The target was an RNA polymerase sigma factor 70 region 4 type 2 domain-containing protein from Lysobacter.

Target sequence: MDADFPLPFDKRLPTPAERVWAEFLSVLDALPPTARAAFMLHDVFGATLEDVSNVLGQPPAACREQLAMARRCAHEHARRLASPTRPS

Starting antibody Fv: VH: QVQLVQSGAEVKKPGSSVKVSCKASGGFFSSEALSWVRQAPGQGLEWMGGIIPMLDIINYAQKFQGRVTITADESTSTAYMELSSLRSEDTAVYYCARIGYGLSGSFDIWGQGTMVTVSS VL: DIQMTQSPSTLSASVGDRVTITCRASRDISNRLAWYQQKPGKAPKLLIYLADRLESGVPSRFSGSGSGTEFTLTISSLQPDDFATYYCQQTSILKDYTFGGGTKVEIK

Structure prediction before any mutation:
């Protein structure tokens, strides 16, 4: 798991990172299902690309493309949270 | 911390079915990855299948394909495992367990277990 | 399916002993291996993930090593709380998990 993503949430009072995590998961809903699944399996659960390919029934090259798309979405979301001014 | 609480012990006759529930405490059930693992008395651990509700992913161990059904109800944060055509060798403790984030498939949180006894 | 062979099946030891448990995979699983501790009537508890990573809250006397096909769990100085059964597991994400047969650590 990359240090840019918050830790899994806890059932106690949510921390700011847990709130960011919940919002991020909702942003992933805008992705195609396979991109969301590849990202969750690989970057969140720590599966290898081989495991992702096997679980999703997609070739490794397709899985890499899906991961790249999801990572761009995650990065763009993080930039929006850091910027109070909307670009035009 | 996430807690997994399972339904109570059951006694079943051969040929019937059992449905065990696993309720997760907390708010983000849909992103959890949950598995069912059983343990016959005095025996080891055996993975049966798992589900990630958010991704609509459900996978079953080959041994149980066709007899096990795993479902989730997000409104109640509850996963279910139903095993049909029960036989005496299905007598076991049935656990639900969570795959931890960043733990590469390891189960970091386990339910308390549900004893299912199959006897004539 | 990947077969996981644990040895020994039973081990007698005294408090203070160094205990080593071995797990062998039927093929290369890289570092995708976990170790669990289980006491009678209780659910398993995760000790080690990714072969050598200590789970949070687990005492530092527990350690794991190995990669490929050969793995070990070591308890550097056995404590009364450590008498239990230990399982290794080949890990995957919702795909054909395989557990070892277990190693029961008993009081000598």
């Amino acid at each position: 798991m990359d240090a840019d993503f918050p830790l899994p949430f806890d059932k106690r009072l949510p921390t700011p990172a847990e709130r960011v995590w919940a919002e991020f998961l909702s942003v992933l809903d805008a992705l195609p299902p396979t991109a969301r699944a590849a990202f969750m399996l690989h970057d969140v659960f720590g599966a290898t690309l081989e495991d992702v390919s096997n679980v999703l029934g997609q070739p490794p090259a397709a899985c890499r493309e899906q991961l790249a798309m999801a990572r761009r979405c995650a990065h763009e979301h993080a930039r929006r949270l850091a910027s109070p001014t909307r670009p035009s | 911390q996430v807690q997994l609480v399972q339904s109570g012990a059951e006694v079943k006759k051969p040929g019937s079915s059992v449905k065990v529930s696993c309720k997760a405490s907390g708010g983000f059930f849909s992103s959890e990855a949950l598995s069912w693992v059983r343990q016959a008395p005095g025996q080891g651990l055996e993975w049966m299948g798992g589900i990630i509700p958010m991704l609509d992913i459900i996978n079953y161990a080959q041994k149980f394909q066709g007899r096990v059904t795993i479902t989730a109800d997000e409104s109640t944060s509850t996963a279910y495992m139903e095993l049909s055509s029960l036989r005496s060798e299905d007598t076991a403790v049935y656990y639900c367990a969570r795959i931890g984030y960043g733990l590469s498939g390891s189960f970091d949180i386990w339910g308390q277990g549900t004893m299912v006894t199959v006897s004539s | 399916d990947i077969q996981m062979t644990q040895s020994p099946s039973t081990l007698s030891a005294s408090v203070g002993d160094r205990v080593t448990i071995t797990c062998r995979a039927s093929r290369d699983i890289s570092n995708r291996l976990a170790w669990y501790q289980q006491k009678p009537g209780k659910a398993p508890k995760l000790l080690i993930y990714l072969a050598d990573r200590l789970e949070s809250g687990v005492p530092s006397r527990f350690s794991g090593s190995g990669s490929g096909t050969e793995f070990t769990l070591t308890i550097s100085s056995l404590q009364p709380d450590d008498f239990a059964t230990y399982y290794c597991q080949q890990t995957s994400i919702l795909k054909d998990y395989t557990f070892g047969g277990g190693t029961k650590v008993e009081i000598k």

Nothing was measured in a lab: the structures were predicted, and each effect was judged by the prediction model's score for the interface.

## Variant 1

H:Phe28→Glu + H:Asn59→Asp was inferior to the starting design by the score. (H: and L: mark the sequentially numbered heavy and light chains; target residues have no prefix.) In CDR-H1, H:Phe28 had rested on Ala22 of a target helix, whereas glutamate lay against Leu25. In CDR-H2, H:Asp59 lost a faint contact with Val55, and elsewhere L:Ile93 left Leu41. A charge beside nonpolar Leu25 may have been unfavorable, though neither substitution was tested alone.

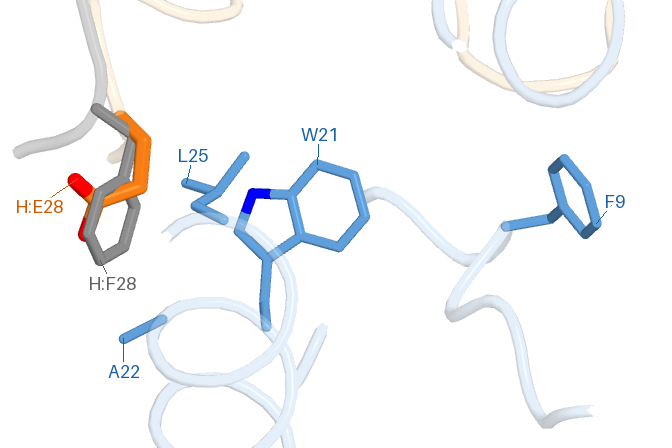
H:Phe28→Glu, with the old side chain gray, the new one orange, and target Phe9, Trp21, Ala22 and Leu25 blue. Here and below, any dashes link polar atoms that lie close in one sampled model; only those that persist from model to model count as bonds in the text.

## Variant 2

H:Phe28→Leu + H:Ala33→Val + H:Ile57→Thr, also made from the starting design, was predicted to be very damaging. The original residues had met Ala22, Phe45 and Val55, respectively, but the variant could not be placed reliably on the target. Valine may have crowded Phe45, or polar threonine may have suited Val55 poorly.

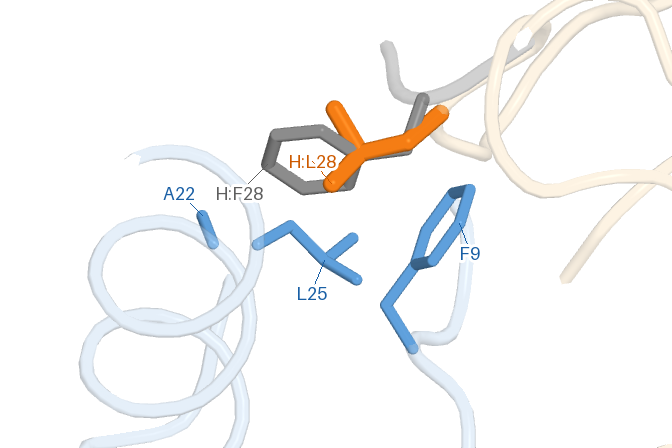
H:Phe28→Leu, overlaid on the earlier pose, near Phe9, Ala22 and Leu25.

## Variant 3

H:Ser30→Arg + H:Ile57→Leu was expected to help and became the running best. In CDR-H1, serine had lacked a stable partner, while the longer, positive arginine formed a salt bridge with Asp29. In CDR-H2, leucine kept the Val55 contact and added Leu41. H:Phe28 also gained packing against Leu25. Either charge pairing or fuller hydrophobic contact could have accounted for the gain.

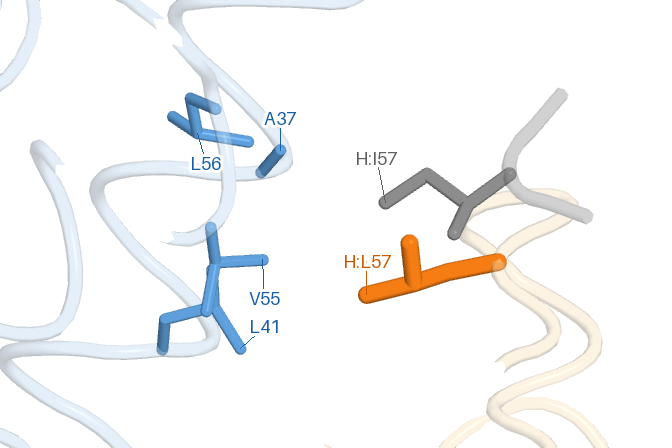
H:Ile57→Leu near Ala37, Leu41, Val55 and Leu56.

## Variant 4

By the score, H:Ile99→Gly + L:Ile93→Leu was far inferior to the running best. H:Ile99 in CDR-H3 and L:Ile93 in CDR-L3 had both pressed against Phe45, the latter also meeting Leu41 and Ala47. No dependable complex emerged. Removing one side chain and rebranching the other plausibly spoiled the nonpolar surface around the Phe45 ring.

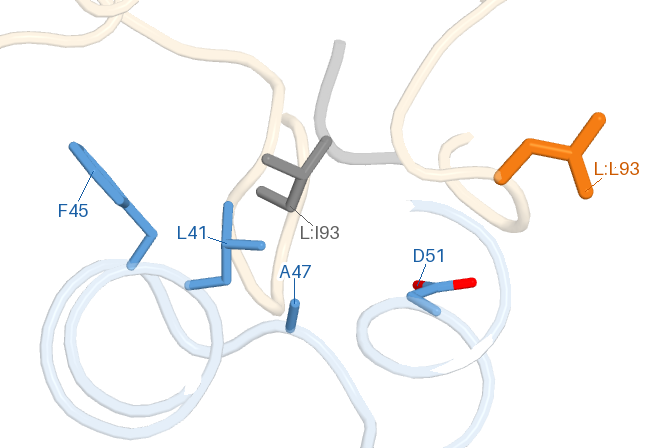
L:Ile93→Leu, overlaid on the earlier pose, near Leu41, Phe45, Ala47 and Asp51.

## Variant 5

H:Gly27→Ala + H:Phe28→Tyr + H:Tyr101→His was expected to hurt greatly. H:Gly27 had made no lasting contact, but H:Phe28 had covered Glu18, Trp21, Ala22 and Leu25, and H:Tyr101 in CDR-H3 had lain against Trp21, Val44 and Phe45. Both rings became more polar, perhaps a poor match for these mostly hydrophobic partners, although the model was too uncertain to show new contacts.

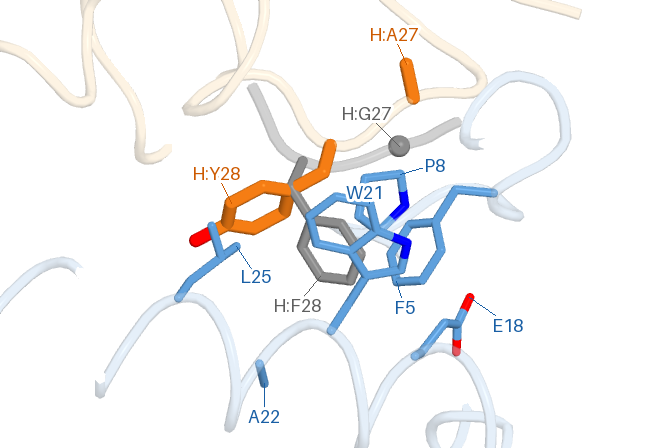
H:Gly27→Ala + H:Phe28→Tyr near Glu18, Trp21, Ala22 and Leu25.

## Variant 6

The combination H:Leu55→Phe + H:Tyr101→Arg + H:Gly102→Leu was predicted to be severely damaging. H:Leu55 in CDR-H2 had nestled among Arg36, Ala37, Met40 and Leu41, while H:Gly102 had shared a backbone hydrogen bond with Val44. The variant had no trustworthy placement. Extra bulk at either site, or a charge where H:Tyr101 had met Trp21, Val44 and Phe45, could have been responsible.

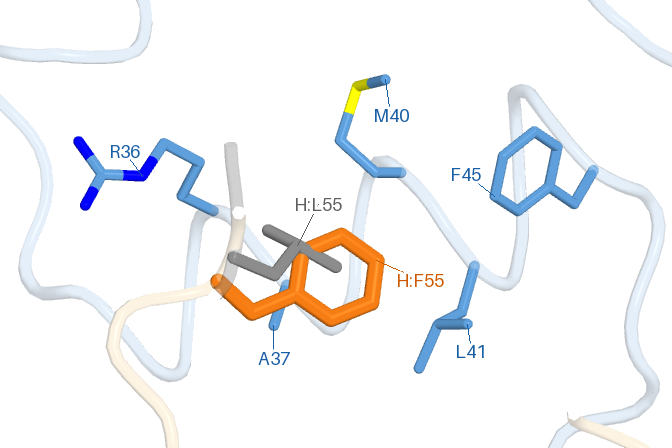
H:Leu55→Phe near Arg36, Ala37, Met40 and Leu41.

## Variant 7

H:Gly26→Ser + H:Arg30→Asp, both in CDR-H1, scored far below the running best. H:Gly26 had no regular partner, whereas H:Arg30 had paired with Asp29. Replacing that attraction with like charges seemed the likelier cause, but the reversal was not isolated and the new arrangement remained uncertain.

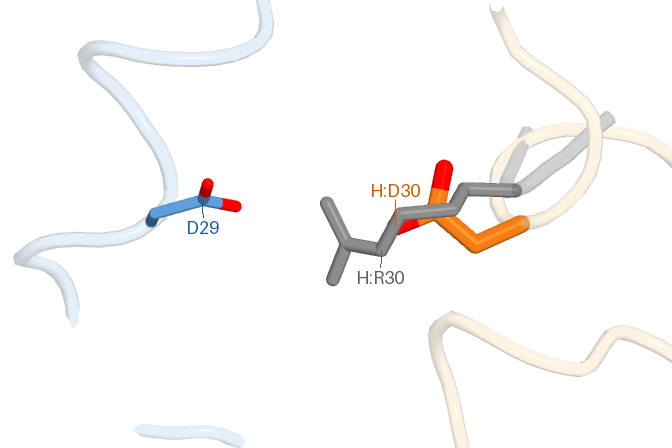
H:Arg30→Asp near Asp29.

## Variant 8

Together, H:Leu55→Trp + L:Ser92→Asp were expected to hurt badly. The model found no convincing way to seat the antibody. Tryptophan was possibly too large for leucine's place against Ala37, Met40 and Leu41. In CDR-L3, L:Ser92 had grazed Asp51, so aspartate there risked charge repulsion.

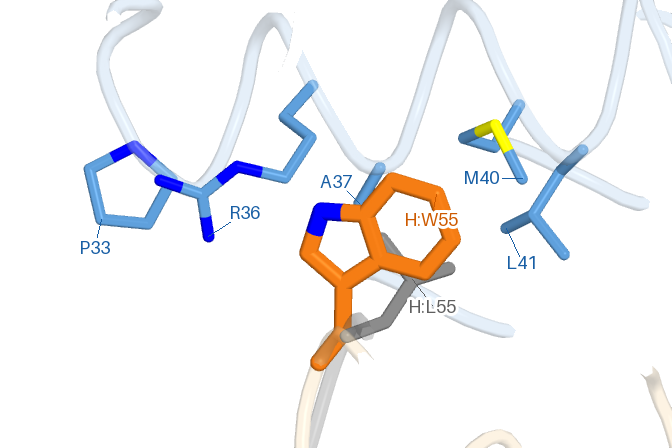
H:Leu55→Trp, overlaid on the earlier pose, near Arg36, Ala37, Met40 and Leu41.

## Variant 9

H:Gly27→Tyr + H:Phe28→Ile + H:Gly100→Phe was far inferior by the score. H:Tyr27, like the glycine before it, found no stable partner. H:Ile28 kept Trp21 and Leu25 but gave up Glu18 and Ala22, and H:Phe100 lost glycine's light touch on Phe45. The antibody shifted, separating H:Leu55 from Leu41 and breaking the backbone hydrogen bond between H:Ser104 and Phe45. Large rings in place of flexible glycines may have distorted the loops.

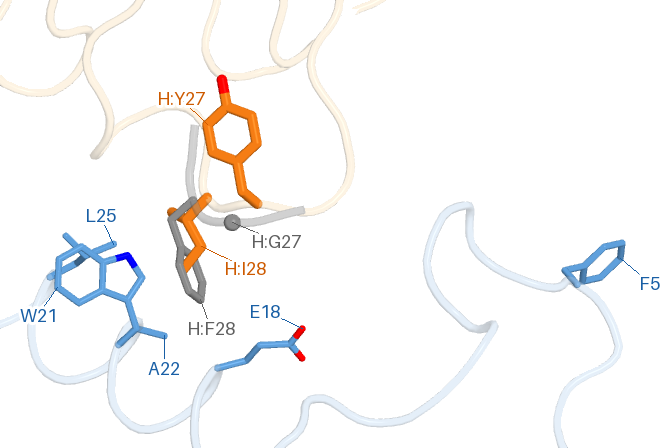
H:Gly27→Tyr + H:Phe28→Ile near Glu18, Trp21, Ala22 and Leu25.

## Variant 10

H:Gly26→Val + H:Phe28→Leu was predicted to be advantageous, and both substitutions were carried forward. Valine just brushed Arg12, and leucine retained Trp21 and Ala22 while releasing Glu18 and Leu25. The antibody repositioned, gaining a backbone hydrogen bond between H:Gly102 and Phe45 and a hydrogen bond from L:Lys95 to the Asn54 backbone. The benefit may therefore have come from better overall seating, since H:Leu28 itself touched less of the target.

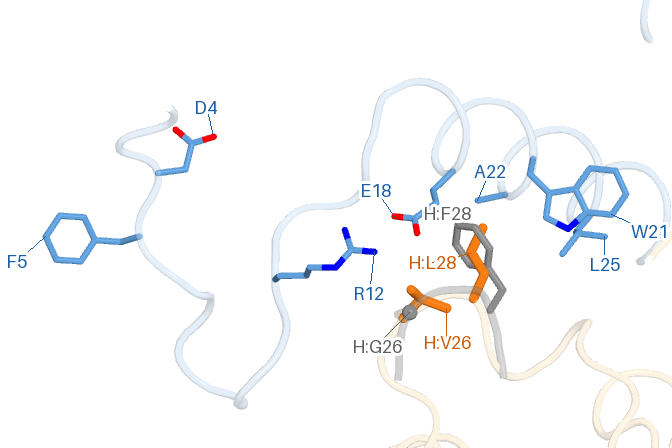
H:Gly26→Val + H:Phe28→Leu near Arg12, Glu18, Trp21, Ala22 and Leu25.

## Variant 11

H:Leu57→Ile + H:Gly105→Asn was expected to hurt relative to the new running best. Isoleucine held Val55 but lost Leu41. In CDR-H3, H:Asn105 formed a backbone hydrogen bond with Phe45, which glycine had only skimmed. However, H:Gly102 and H:Leu103 lost their backbone bonds to Phe45, and H:Ser104 its bond to Gly46. This rearrangement apparently outweighed gains elsewhere, including H:Ile99 against Phe45 and L:Leu94 against Val55.

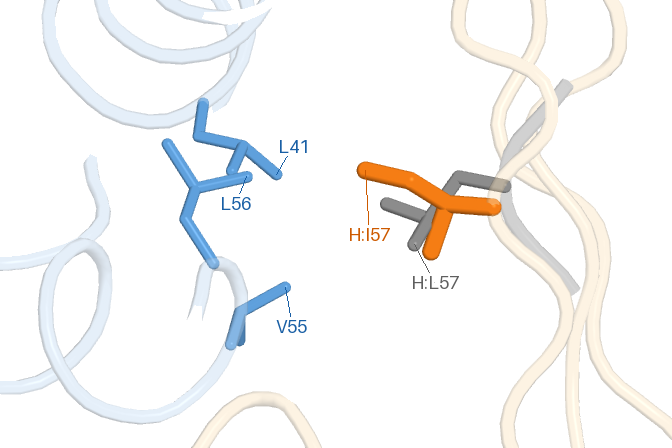
H:Leu57→Ile near Leu41, Val55 and Leu56.

## Variant 12

The pair H:Ser31→Phe + H:Gly102→Ile was predicted to be highly damaging. In CDR-H1, phenylalanine lay against Trp21 and Leu25 but sacrificed serine's hydrogen bond to Trp21. H:Ile102 exchanged glycine's backbone bonds with Val44 and Phe45 for a marginal contact with Leu41. The antibody moved, pulling H:Leu28 off Trp21, H:Ala33 off Phe45 and H:Met54 off Leu25. New contacts, including a salt bridge from H:Asp56 to Arg36, did not compensate. One or both sites probably needed a small residue.

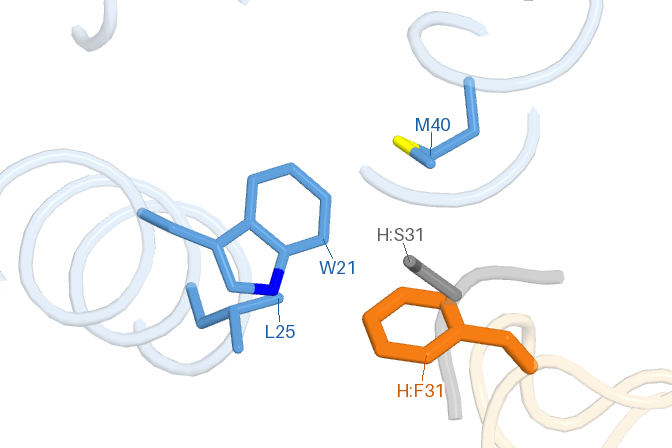
H:Ser31→Phe near Trp21, Leu25 and Met40.

## Variant 13

H:Leu57→Gly + H:Gly100→Met + L:Ser92→Trp fell far short of the running best by the score, and its orientation was unresolved. Glycine removed the side chain that had met Leu41 and Val55. Methionine and tryptophan added bulk where small residues had only edged up to Phe45 and Asp51, respectively. Lost packing and crowding were both plausible causes.

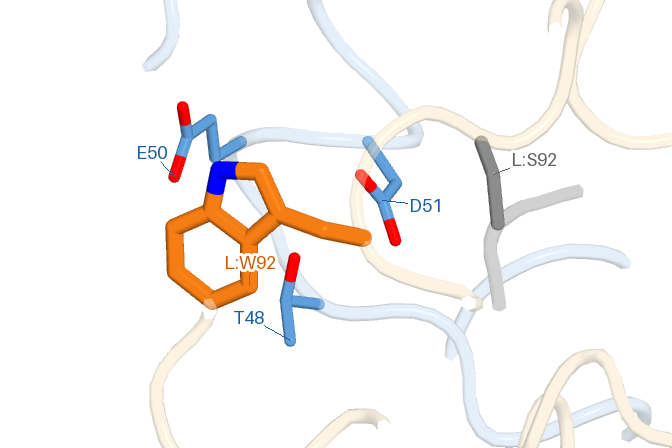
L:Ser92→Trp, overlaid on the earlier pose, near Thr48, Glu50 and Asp51.

## Variant 14

H:Leu28→Ile + H:Leu57→Ile + H:Ile99→Val was superior by the score and became the running best. H:Ile28 preserved the contacts with Trp21 and Ala22, and H:Ile57 again kept Val55 without Leu41. H:Val99 settled against Phe45, which isoleucine had by then scarcely touched. The shorter side chain may have fitted the ring better, though its contribution was not isolated. The return of H:Leu57→Ile also suggested that H:Gly105→Asn had been the liability in variant 11.

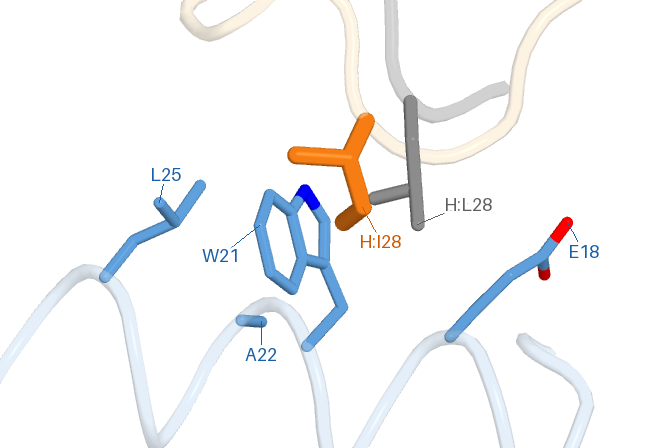
H:Leu28→Ile near Glu18, Trp21, Ala22 and Leu25.

## Variant 15

H:Tyr101→Thr + H:Gly105→His + L:Ile93→Phe was expected to hurt severely. Tyrosine had hydrogen-bonded to Trp21 and covered Trp21, Val44 and Phe45, whereas threonine hardly reached Val44 and Phe45. H:His105 bonded to the Phe45 backbone and leaned on Gly46, but the antibody shifted, and H:Leu103 and H:Ser104 lost their hydrogen bonds to that segment. L:Phe93 kept Leu41, Phe45 and Ala47 while losing Asp51. The losses pointed mainly to a disrupted CDR-H3.

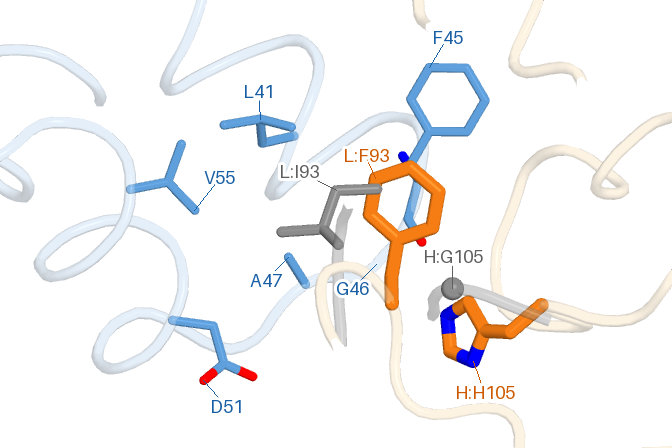
H:Gly105→His + L:Ile93→Phe near Leu41, Phe45, Gly46, Ala47 and Asp51.

## Variant 16

H:Tyr101→Val + L:Ile93→Tyr was predicted to be strongly damaging. Valine retained only Val44, and L:Tyr93 left Leu41, Phe45 and Ala47, merely grazing Asp51. Hydrogen bonds from H:Leu103 to Phe45 and L:Lys95 to Asn54 disappeared, although L:Arg32 gained a bond to Gly46 and L:Leu94 met Asp51. Uncovering Phe45 from both chains at once was a likely cause.

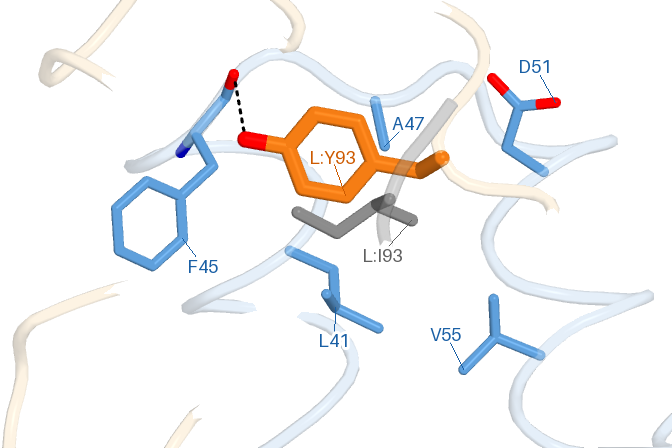
L:Ile93→Tyr near Leu41, Phe45, Ala47 and Asp51.

## What the predictions favored

Variant 14 was the best overall, far superior to the start by the score and with a confidently predicted interface. It carried H:Gly26→Val + H:Phe28→Ile + H:Ser30→Arg + H:Ile99→Val, with the original H:Ile57 restored.

Final sequence: VH: QVQLVQSGAEVKKPGSSVKVSCKASVGIFRSEALSWVRQAPGQGLEWMGGIIPMLDIINYAQKFQGRVTITADESTSTAYMELSSLRSEDTAVYYCARVGYGLSGSFDIWGQGTMVTVSS VL: DIQMTQSPSTLSASVGDRVTITCRASRDISNRLAWYQQKPGKAPKLLIYLADRLESGVPSRFSGSGSGTEFTLTISSLQPDDFATYYCQQTSILKDYTFGGGTKVEIK

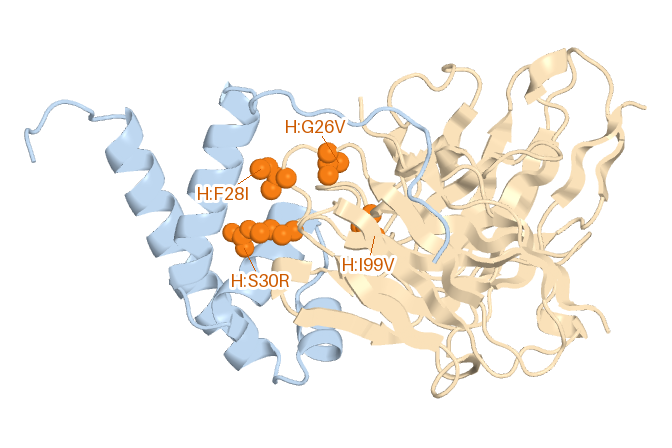
The final complex, with the target pale blue, the binder pale orange, and side chains that differ from the start as orange spheres.

The predictions favored a closely fitted hydrophobic surface around Phe45, built from small H:Ala33, branched H:Val99 and L:Ile93, and aromatic H:Tyr101. Beside it, H:Gly102, H:Leu103 and H:Ser104 hydrogen-bonded to the target backbone from Val44 to Gly46.

The target helices were best matched by medium-sized nonpolar side chains: isoleucine or leucine at H:28 for Trp21 and Ala22, H:Met54 and H:Leu55 around Met40, and isoleucine or leucine at H:57 for Val55. Polar partners completed the interface, with H:Arg30 pairing with Asp29, L:Arg32 with Asp51, H:Ser31 with Trp21, and L:Lys95 with the Asn54 backbone.

The predictions disfavored variants that put acids near Asp29, Asp51 or Leu25, replaced H:Tyr101 or L:Ile93, enlarged H:Ser31, H:Leu55 or the CDR-H3 glycines, or cut packing side chains back to glycine. Because every variant combined substitutions, each single-position preference remained an inference.